# Shaping a helical minibinder against Semaphorin-3A

The starting design is a minibinder of 94 residues with no reliably predicted position on its target, the Ig-like C2-type domain of mouse Semaphorin-3A. All structures and binding effects described here come from computation, not from laboratory measurement.

Target: PSLEERIIYGVENSSTFLECSPKSQRALVYWQFQRRNEDRKEEIRMGDHIIRTEQGLLLRSLQKKDSGNYLCHAVEHGFMQTLLKVT

Starting design: SSIAAEVGDAFGSQIRNIERLIRRAARSGDKAAAQRKFAELRKIAANLLEQIRNQLRKARAKLDPDDPEQLALVRVYRRLRRQARRLLRRIRRH

The predicted pose of the binder on its target:
Amino acid sequence: PSLEERIIYGVENSSTFLECSPKSQRALVYWQFQRRNEDRKEEIRMGDHIIRTEQGLLLRSLQKKDSGNYLCHAVEHGFMQTLLKVT
Amino acid sequence: SSIAAEVGDAFGSQIRNIERLIRRAARSGDKAAAQRKFAELRKIAANLLEQIRNQLRKARAKLDPDDPEQLALVRVYRRLRRQARRLLRRIRRH
Repeated sequence: PSLEERIIYGVENSSTFLECSPKSQRALVYWQFQRRNEDRKEEIRMGDHIIRTEQGLLLRSLQKKDSGNYLCHAVEHGFMQTLLKVT
Repeated sequence: SSIAAEVGDAFGSQIRNIERLIRRAARSGDKAAAQRKFAELRKIAANLLEQIRNQLRKARAKLDPDDPEQLALVRVYRRLRRQARRLLRRIRRH
């Protein structure tokens, strides 16, 4: 599997979109969150704040605690990591 | 709502908030702090533009011209690219 990494900035109290769209349609995708400088990864809880879509995650009302690594695992197609810096 | 609309709203809200922060910094009496904020916002806007460019490239590469939702997504990213370019130029004038 390949690793893709990018850094995305988010302005506090804005919305942003973290893309994860594997080239193979209907690939199984799951998301993890990892705080900066922590080894532990957490499964992302979906709700009003974080909405899963077919093309990625919609994050609303960004807060500084949302900063960290968002890991998108596309089974059999790779792994993408996005570092979100909320300012 | 469609994914194109959601993408447009998300990145649009970010652009509008950066514009608000530019105006706030421009009103500041602390000139040195304002210049540090402009430098920060310039970096953020440049990162946003690069993100939009990458997403547009991907959306165009996957475009099926018979799929109106994919066309809408490409159009949204093109509009966002124009907006982000204007935003970056505006910040650079400060």

Each variant is built on the template, meaning the best design so far, and compared with it. Replacements always refer to the binder.

## Positions along helices 1 and 2

What does A10N/Q14S do to affinity? The binder's Ala10 and Gln14 lie a turn apart on helix 1, with no known partners. Predicted affinity decreases. The variant also lacks a reliable pose, so contacts cannot explain the drop.

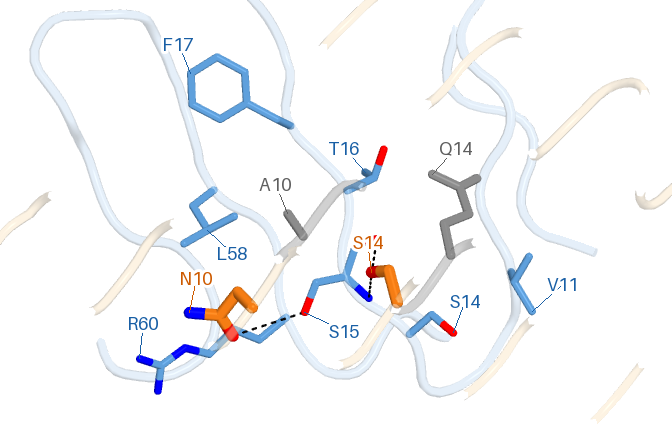
A10N/Q14S is shown with the target's Ser15, Thr16 and Phe17, with old side chains in gray, new ones in orange and target residues in blue. Here and below, any dashes link polar atoms that lie close in one sampled model; the discussion ignores those that don't recur across predictions.

Does F11Y/E40N show enhanced affinity over the template? Neither Phe11 on helix 1 nor Glu40 on helix 2 has a contact that can be assigned. No, predicted affinity is diminished. Adding a hydroxyl to the ring and removing a negative charge leaves the binder's placement unresolved.

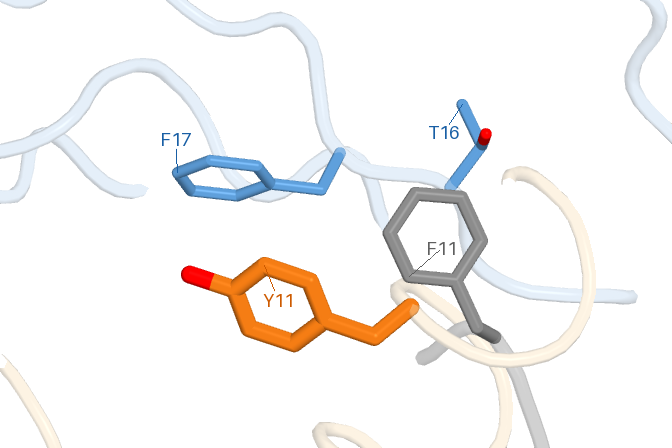
F11Y is shown with the target's Thr16 and Phe17.

Is the interaction likely to be reinforced by Q14T/I44H? Gln14 on helix 1 and Ile44 on helix 2 have no established partners. No, it is predicted to be undermined. Threonine and histidine are only modest helix formers, which might matter, but no dependable pose offers a structural explanation.

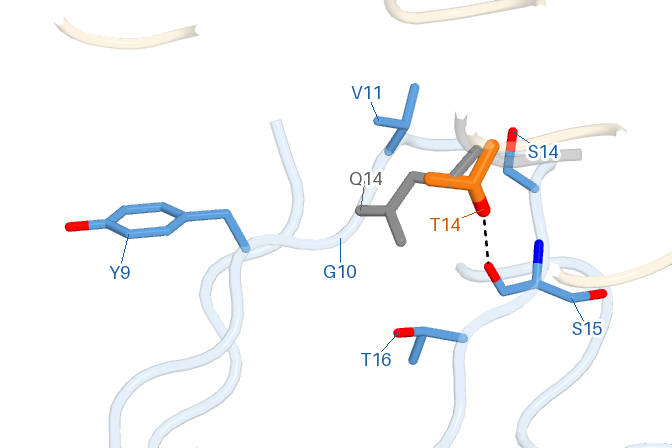
Q14T is shown with the target's Val11, Ser14 and Thr16.

If the budget covers only variants that improve binding, does A10G/L21N qualify? Ala10 and Leu21 are nonpolar residues of helix 1, with no assigned contacts. It does not; predicted binding goes down, and the pose stays uncertain. Glycine and asparagine both tend to loosen helices, a possible cause.

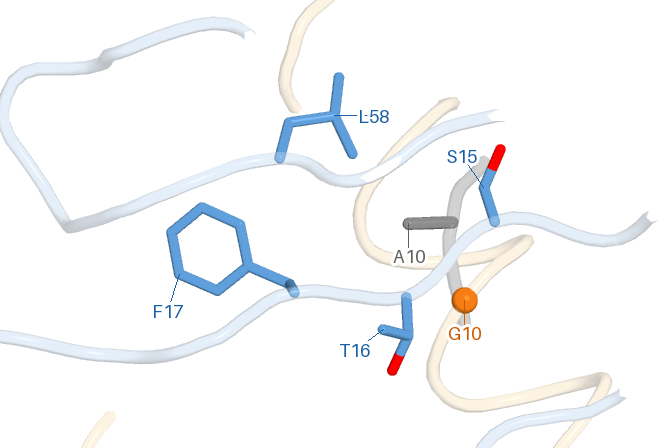
A10G is shown with the target's Ser15, Thr16 and Phe17.

## The later turns of helix 2

How should N47I/Q55H rank against the template? Asn47 and Gln55 are amide residues of helix 2 whose partners are unknown. It ranks below in predicted binding. Neither new side chain finds a trustworthy contact, and the starting design remains the template.

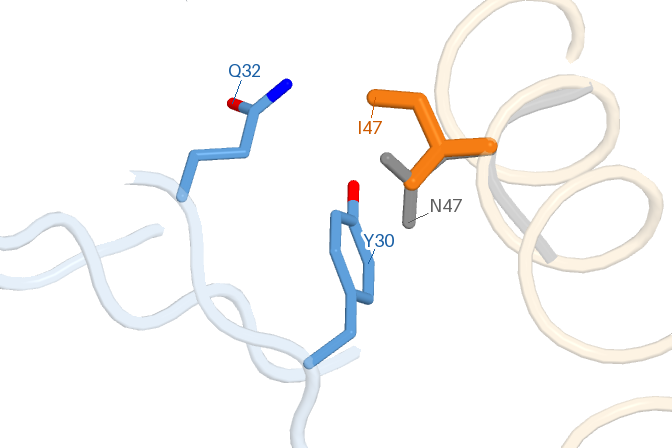
N47I is shown with the target's Tyr30 and Gln32, with the old binder laid onto the new pose.

How does Q51M/K58Y affect affinity? Gln51 and Lys58 sit two turns apart on helix 2, again without known partners. Predicted affinity increases greatly, and the binder now takes a well-defined position. Met51 rests against the target's Ile8 and Glu19, while Tyr58 hydrogen-bonds to the target's Ser21 and leans on its Gln55.

A flexible nonpolar chain and an aromatic ring plausibly give the helix two anchors, though their contributions cannot be separated. This variant becomes the template.

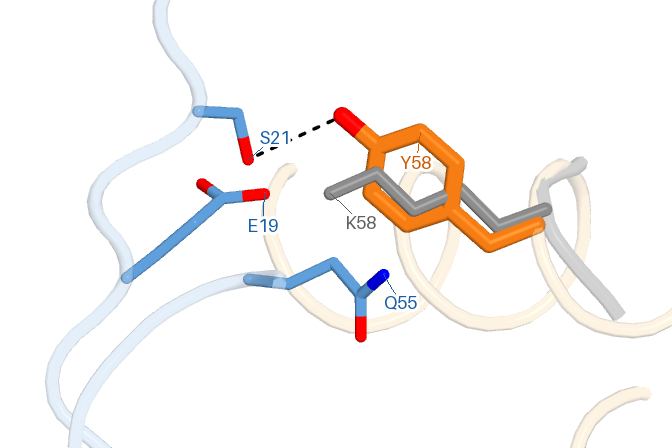
K58Y is shown with the target's Glu19, Ser21 and Gln55, with the old binder laid onto the new pose.

## Contacts with the target's strands and loops

Does L21H/M51H bind with higher affinity than the template? Leu21 on helix 1 lies against the target's Tyr9, and Met51 on helix 2 against its Ile8 and Glu19. No, predicted affinity is greatly diminished, and the pose becomes unreliable. Histidine's rigid, polar ring may fit poorly where a more pliable side chain lay, at either site or both.

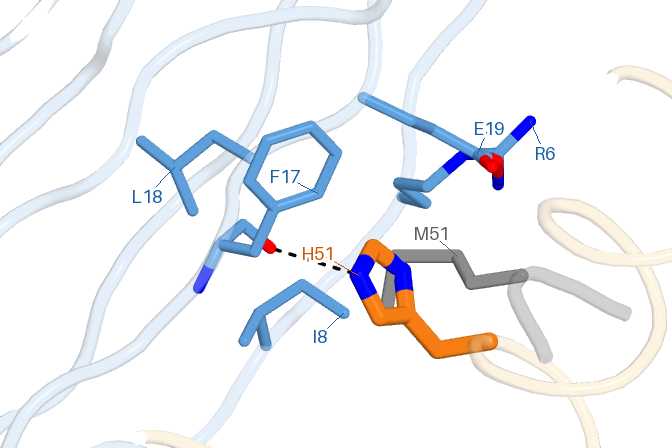
M51H is shown with the target's Arg6, Ile8 and Glu19.

Is E6R/Q55A likely to reinforce the interaction? Glu6, early in helix 1, forms a salt bridge with the target's Arg60 and touches its Leu58. The binder's Gln55, on helix 2, meets the target's Phe17 and Gln55. No, the interaction is predicted to be badly undermined. No dependable pose remains. Arginine would put a positive charge beside the target's Arg60, a likely source of repulsion, while alanine offers less surface for packing.

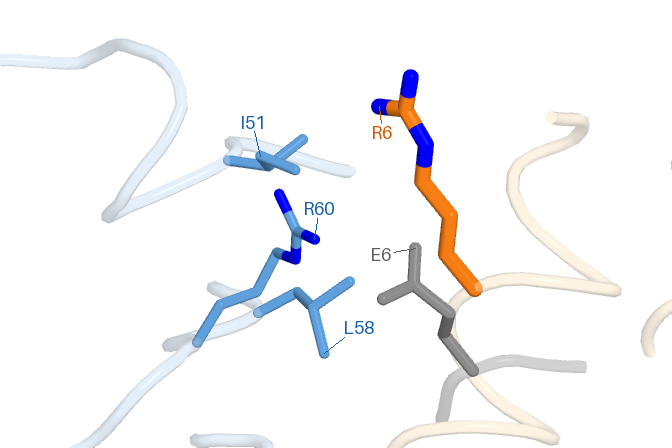
E6R is shown with the target's Ile51, Leu58 and Arg60.

Does E6W/E50Q earn a place in a budget reserved for better binders? The binder's Glu6 pairs with the target's Arg60, and Glu50 on helix 2 with the target's Arg6. It does not; predicted binding falls sharply, and the placement is again uncertain. Neither tryptophan nor glutamine can form a salt bridge. Both variants at position 6 are consistent with a need for an acid there, although each carries a second replacement.

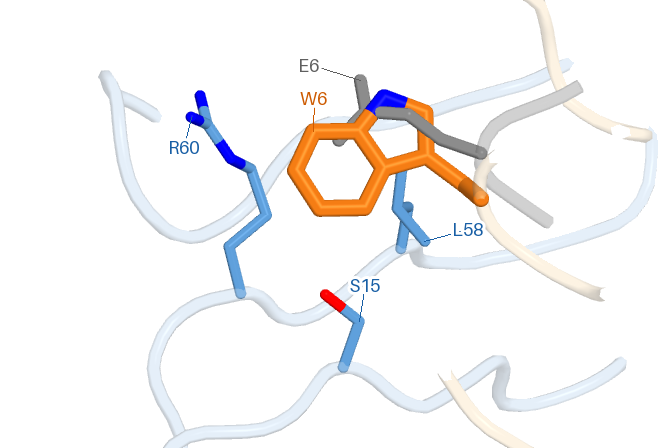
E6W is shown with the target's Ser15, Leu58 and Arg60.

Where should I44Q/E50D rank against the template? On helix 2, Ile44 covers the target's Ile7 and Tyr9, and Glu50 reaches its Arg6. It ranks far below in predicted binding. Gln44 keeps only the Tyr9 contact, and Asp50 has no lasting partner. The binder's Leu21 and Lys37 also lose the target's Tyr9, and Glu40 loses its salt bridge to the target's Lys85.

Aspartate keeps the charge but may be too short, and a polar amide probably suits the nonpolar patch poorly.

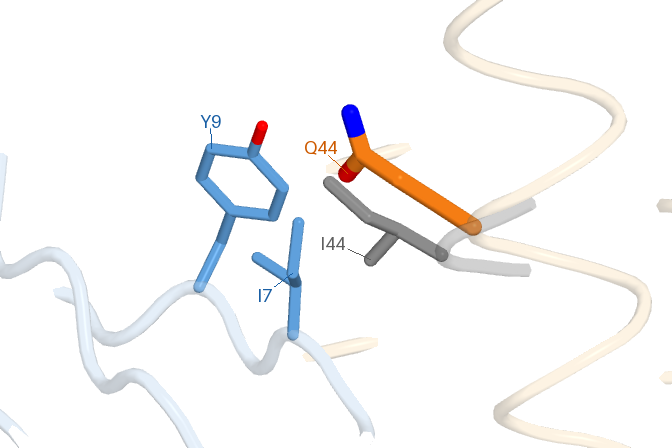
I44Q is shown with the target's Ile7 and Tyr9.

What is the effect of S13A/I44L on affinity? Ser13 on helix 1 only grazes the target's Val11 and Ser14, while Ile44 on helix 2 packs against its Ile7 and Tyr9. Predicted affinity decreases greatly. Ala13 still brushes Ser14, and Leu44 keeps both partners, so the direct contacts explain little.

Nearby, however, the binder's Lys37 and Leu41 lose the target's Tyr9, and the bridge from Glu40 to the target's Lys85 breaks. Leucine's different branching may shift the helix, suggesting that shape matters here as well as hydrophobicity.

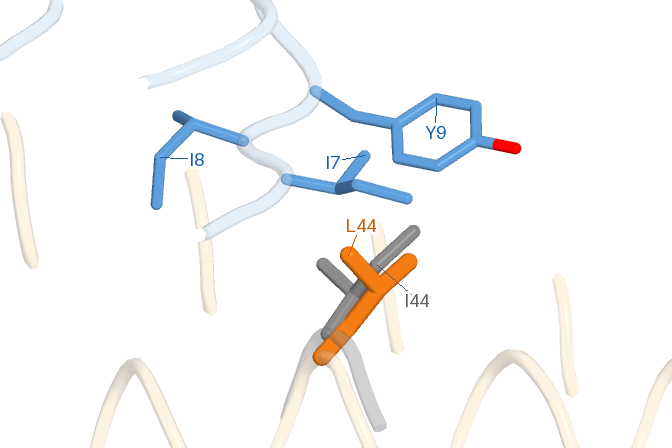
I44L is shown with the target's Ile7, Ile8 and Tyr9.

Does L41Q/N54F show enhanced affinity over the template? On helix 2, Leu41 touches the target's Tyr9, and Asn54 both packs against and hydrogen-bonds to its Glu19. No, predicted affinity is much diminished, and the binder has no reliable placement. Each replacement plausibly mismatches its site: glutamine makes a nonpolar contact polar, and bulky phenylalanine cannot hydrogen-bond to the carboxylate.

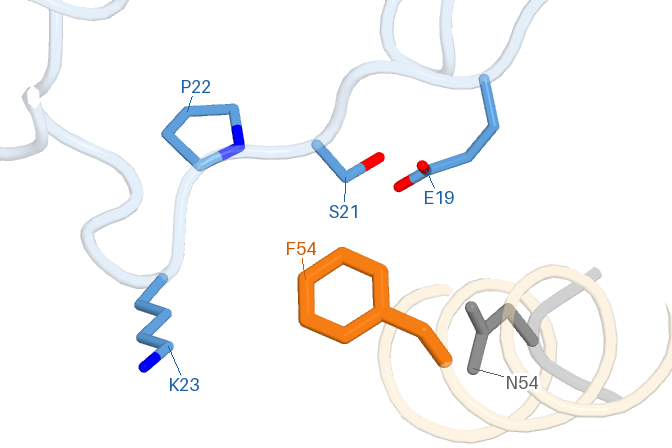
N54F is shown with the target's Glu19, Ser21 and Pro22.

Is the interaction likely to be strengthened by V7Y/N54S? Val7 on helix 1 sits against the target's Phe17, and Asn54 on helix 2 engages its Glu19. No, it is predicted to be heavily undermined. Tyr7 keeps Phe17 and adds packing and a hydrogen bond with the target's Thr53. Ser54 keeps the hydrogen bond to Glu19 but not the packing.

The binder's Glu40 gains contact with the target's Tyr9, but Ala10 leaves the target's Ser15, and Glu50 and Lys62 lose their salt bridges to the target's Arg6 and Glu54. The larger ring may displace the binder, with local gains outweighed by distant losses.

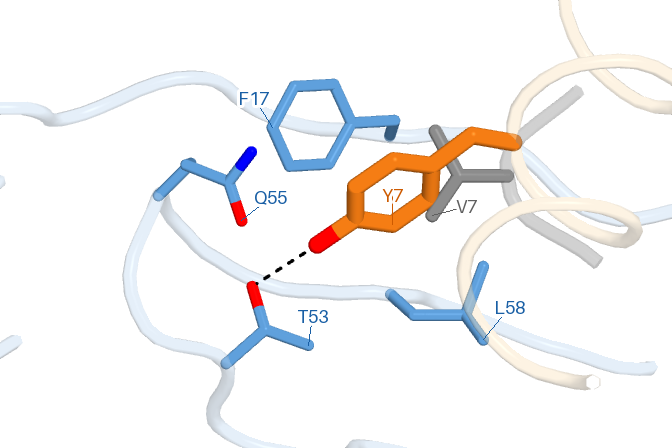
V7Y is shown with the target's Phe17, Thr53 and Leu58.

## The binding face of helix 2

With funds only for improved binders, does Q55T/Y58H qualify? The binder's Gln55 packs against the target's Phe17 and Gln55, while Tyr58 touches that same glutamine and hydrogen-bonds to the target's Ser21. It qualifies; predicted binding goes up. Thr55 only skims the target's Phe17, Glu19 and Gln55. His58 stays against the target's Gln55 and now hydrogen-bonds to it in place of Ser21.

The binder's Met51 gains the target's Arg6 and Leu18, although Gln14 loses a hydrogen bond to the target's Thr16. The two smaller side chains may let helix 2 settle closer. Both are carried into the new template.

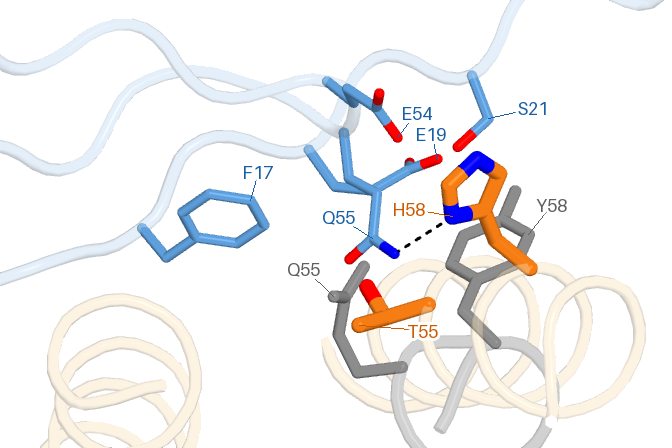
Q55T/Y58H is shown with the target's Phe17, Glu19, Ser21 and Gln55.

How should I44P/M51E rank against this template? Ile44 covers the target's Ile7 and Tyr9, and Met51 touches its Arg6, Ile8, Leu18 and Glu19. It ranks above in predicted binding and becomes the template. Glu51 keeps those packing partners, adding a salt bridge to Arg6 and a hydrogen bond to the backbone of Glu19. Pro44 retains Ile7 and Tyr9.

On helix 1, Gln14 gains packing with the target's Thr16 and a hydrogen bond to its Phe17 backbone, and Asn17 bonds to its Thr87. The binder's Glu40 loses its bridge to the target's Lys85. Glutamate seems to combine methionine's reach with a useful charge. Proline usually strains a helix, but its compact nonpolar ring may fit this patch. Neither replacement is tested alone.

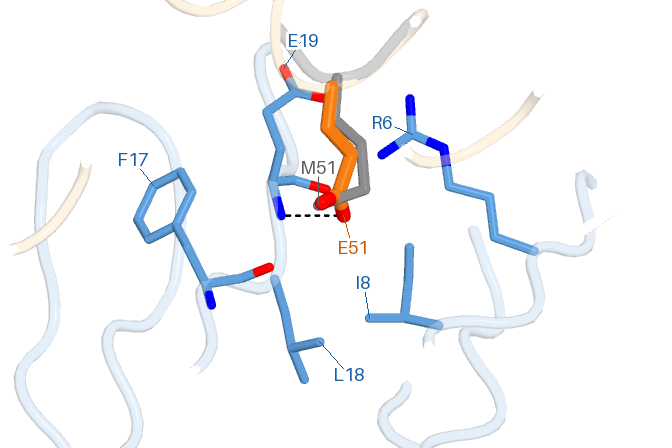
M51E is shown with the target's Arg6, Ile8, Leu18 and Glu19.

What does K43A/N47T do to affinity? On helix 2, Lys43 lies along the target's Ile7, while Asn47 touches its Arg6 and hydrogen-bonds to the Ile7 backbone. Predicted affinity decreases. Ala43 makes only glancing contact with the target's Glu5 and Ile7. Thr47 keeps the backbone bond and packs against Arg6, Ile7 and Ile8. Losing lysine's long carbon chain may cost more than the added packing returns, or threonine may sit less comfortably in the helix.

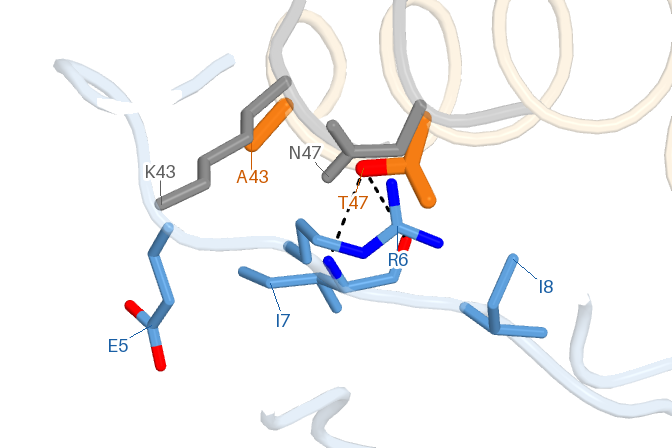
K43A/N47T is shown with the target's Glu5, Arg6, Ile7 and Ile8.

## What this target wants

The best design overall carries I44P/Q51E/Q55T/K58H relative to the start. It has a confidently modelled interface and far better predicted binding.

Final design: SSIAAEVGDAFGSQIRNIERLIRRAARSGDKAAAQRKFAELRKPAANLLEEIRNTLRHARAKLDPDDPEQLALVRVYRRLRRQARRLLRRIRRH

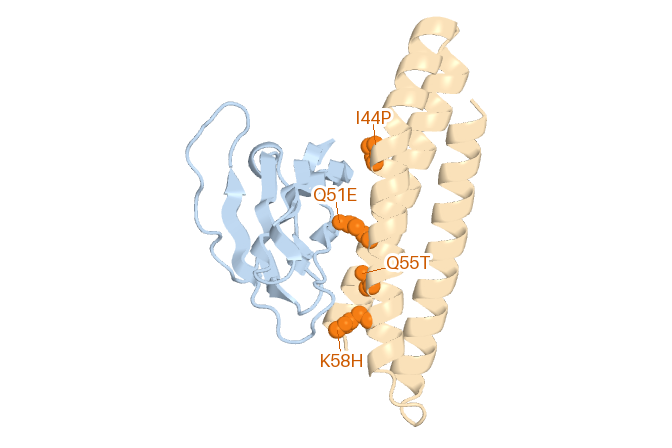
The final complex shows the target in pale blue, the binder in pale orange and the side chains that differ from the start as orange spheres.

Because replacements come in pairs, the preferences of single positions are inferences. On helix 2, the predictions favor a long, flexible residue at 51, with glutamate able to pair with the target's Arg6. They favor asparagine at 54 for the target's Glu19, threonine at 55, a hydrogen-bonding ring at 58 for the target's Gln55, and Lys62 opposite the target's Glu54. The target's Ile7 and Tyr9 appear to want close nonpolar cover from the binder's Leu21, Leu41, Pro44 and the carbon chain of Lys43, with Asn47 bonding to the strand's backbone.

On helix 1, the predictions favor an acid at 6 for the target's Arg60, Val7 and Phe11 against its Phe17, a small Ala10, and polar Ser13, Gln14 and Asn17 for hydrogen bonds.

They disfavor variants that remove the acid at 6, add bulk at 7, replace Asn54, place histidine at 51, or put polar residues against the target's Tyr9 at 21, 41 or 44. Even leucine at 44 belongs to a much weaker predicted binder, so the contacts a replacement disturbs elsewhere deserve as much attention as those it makes.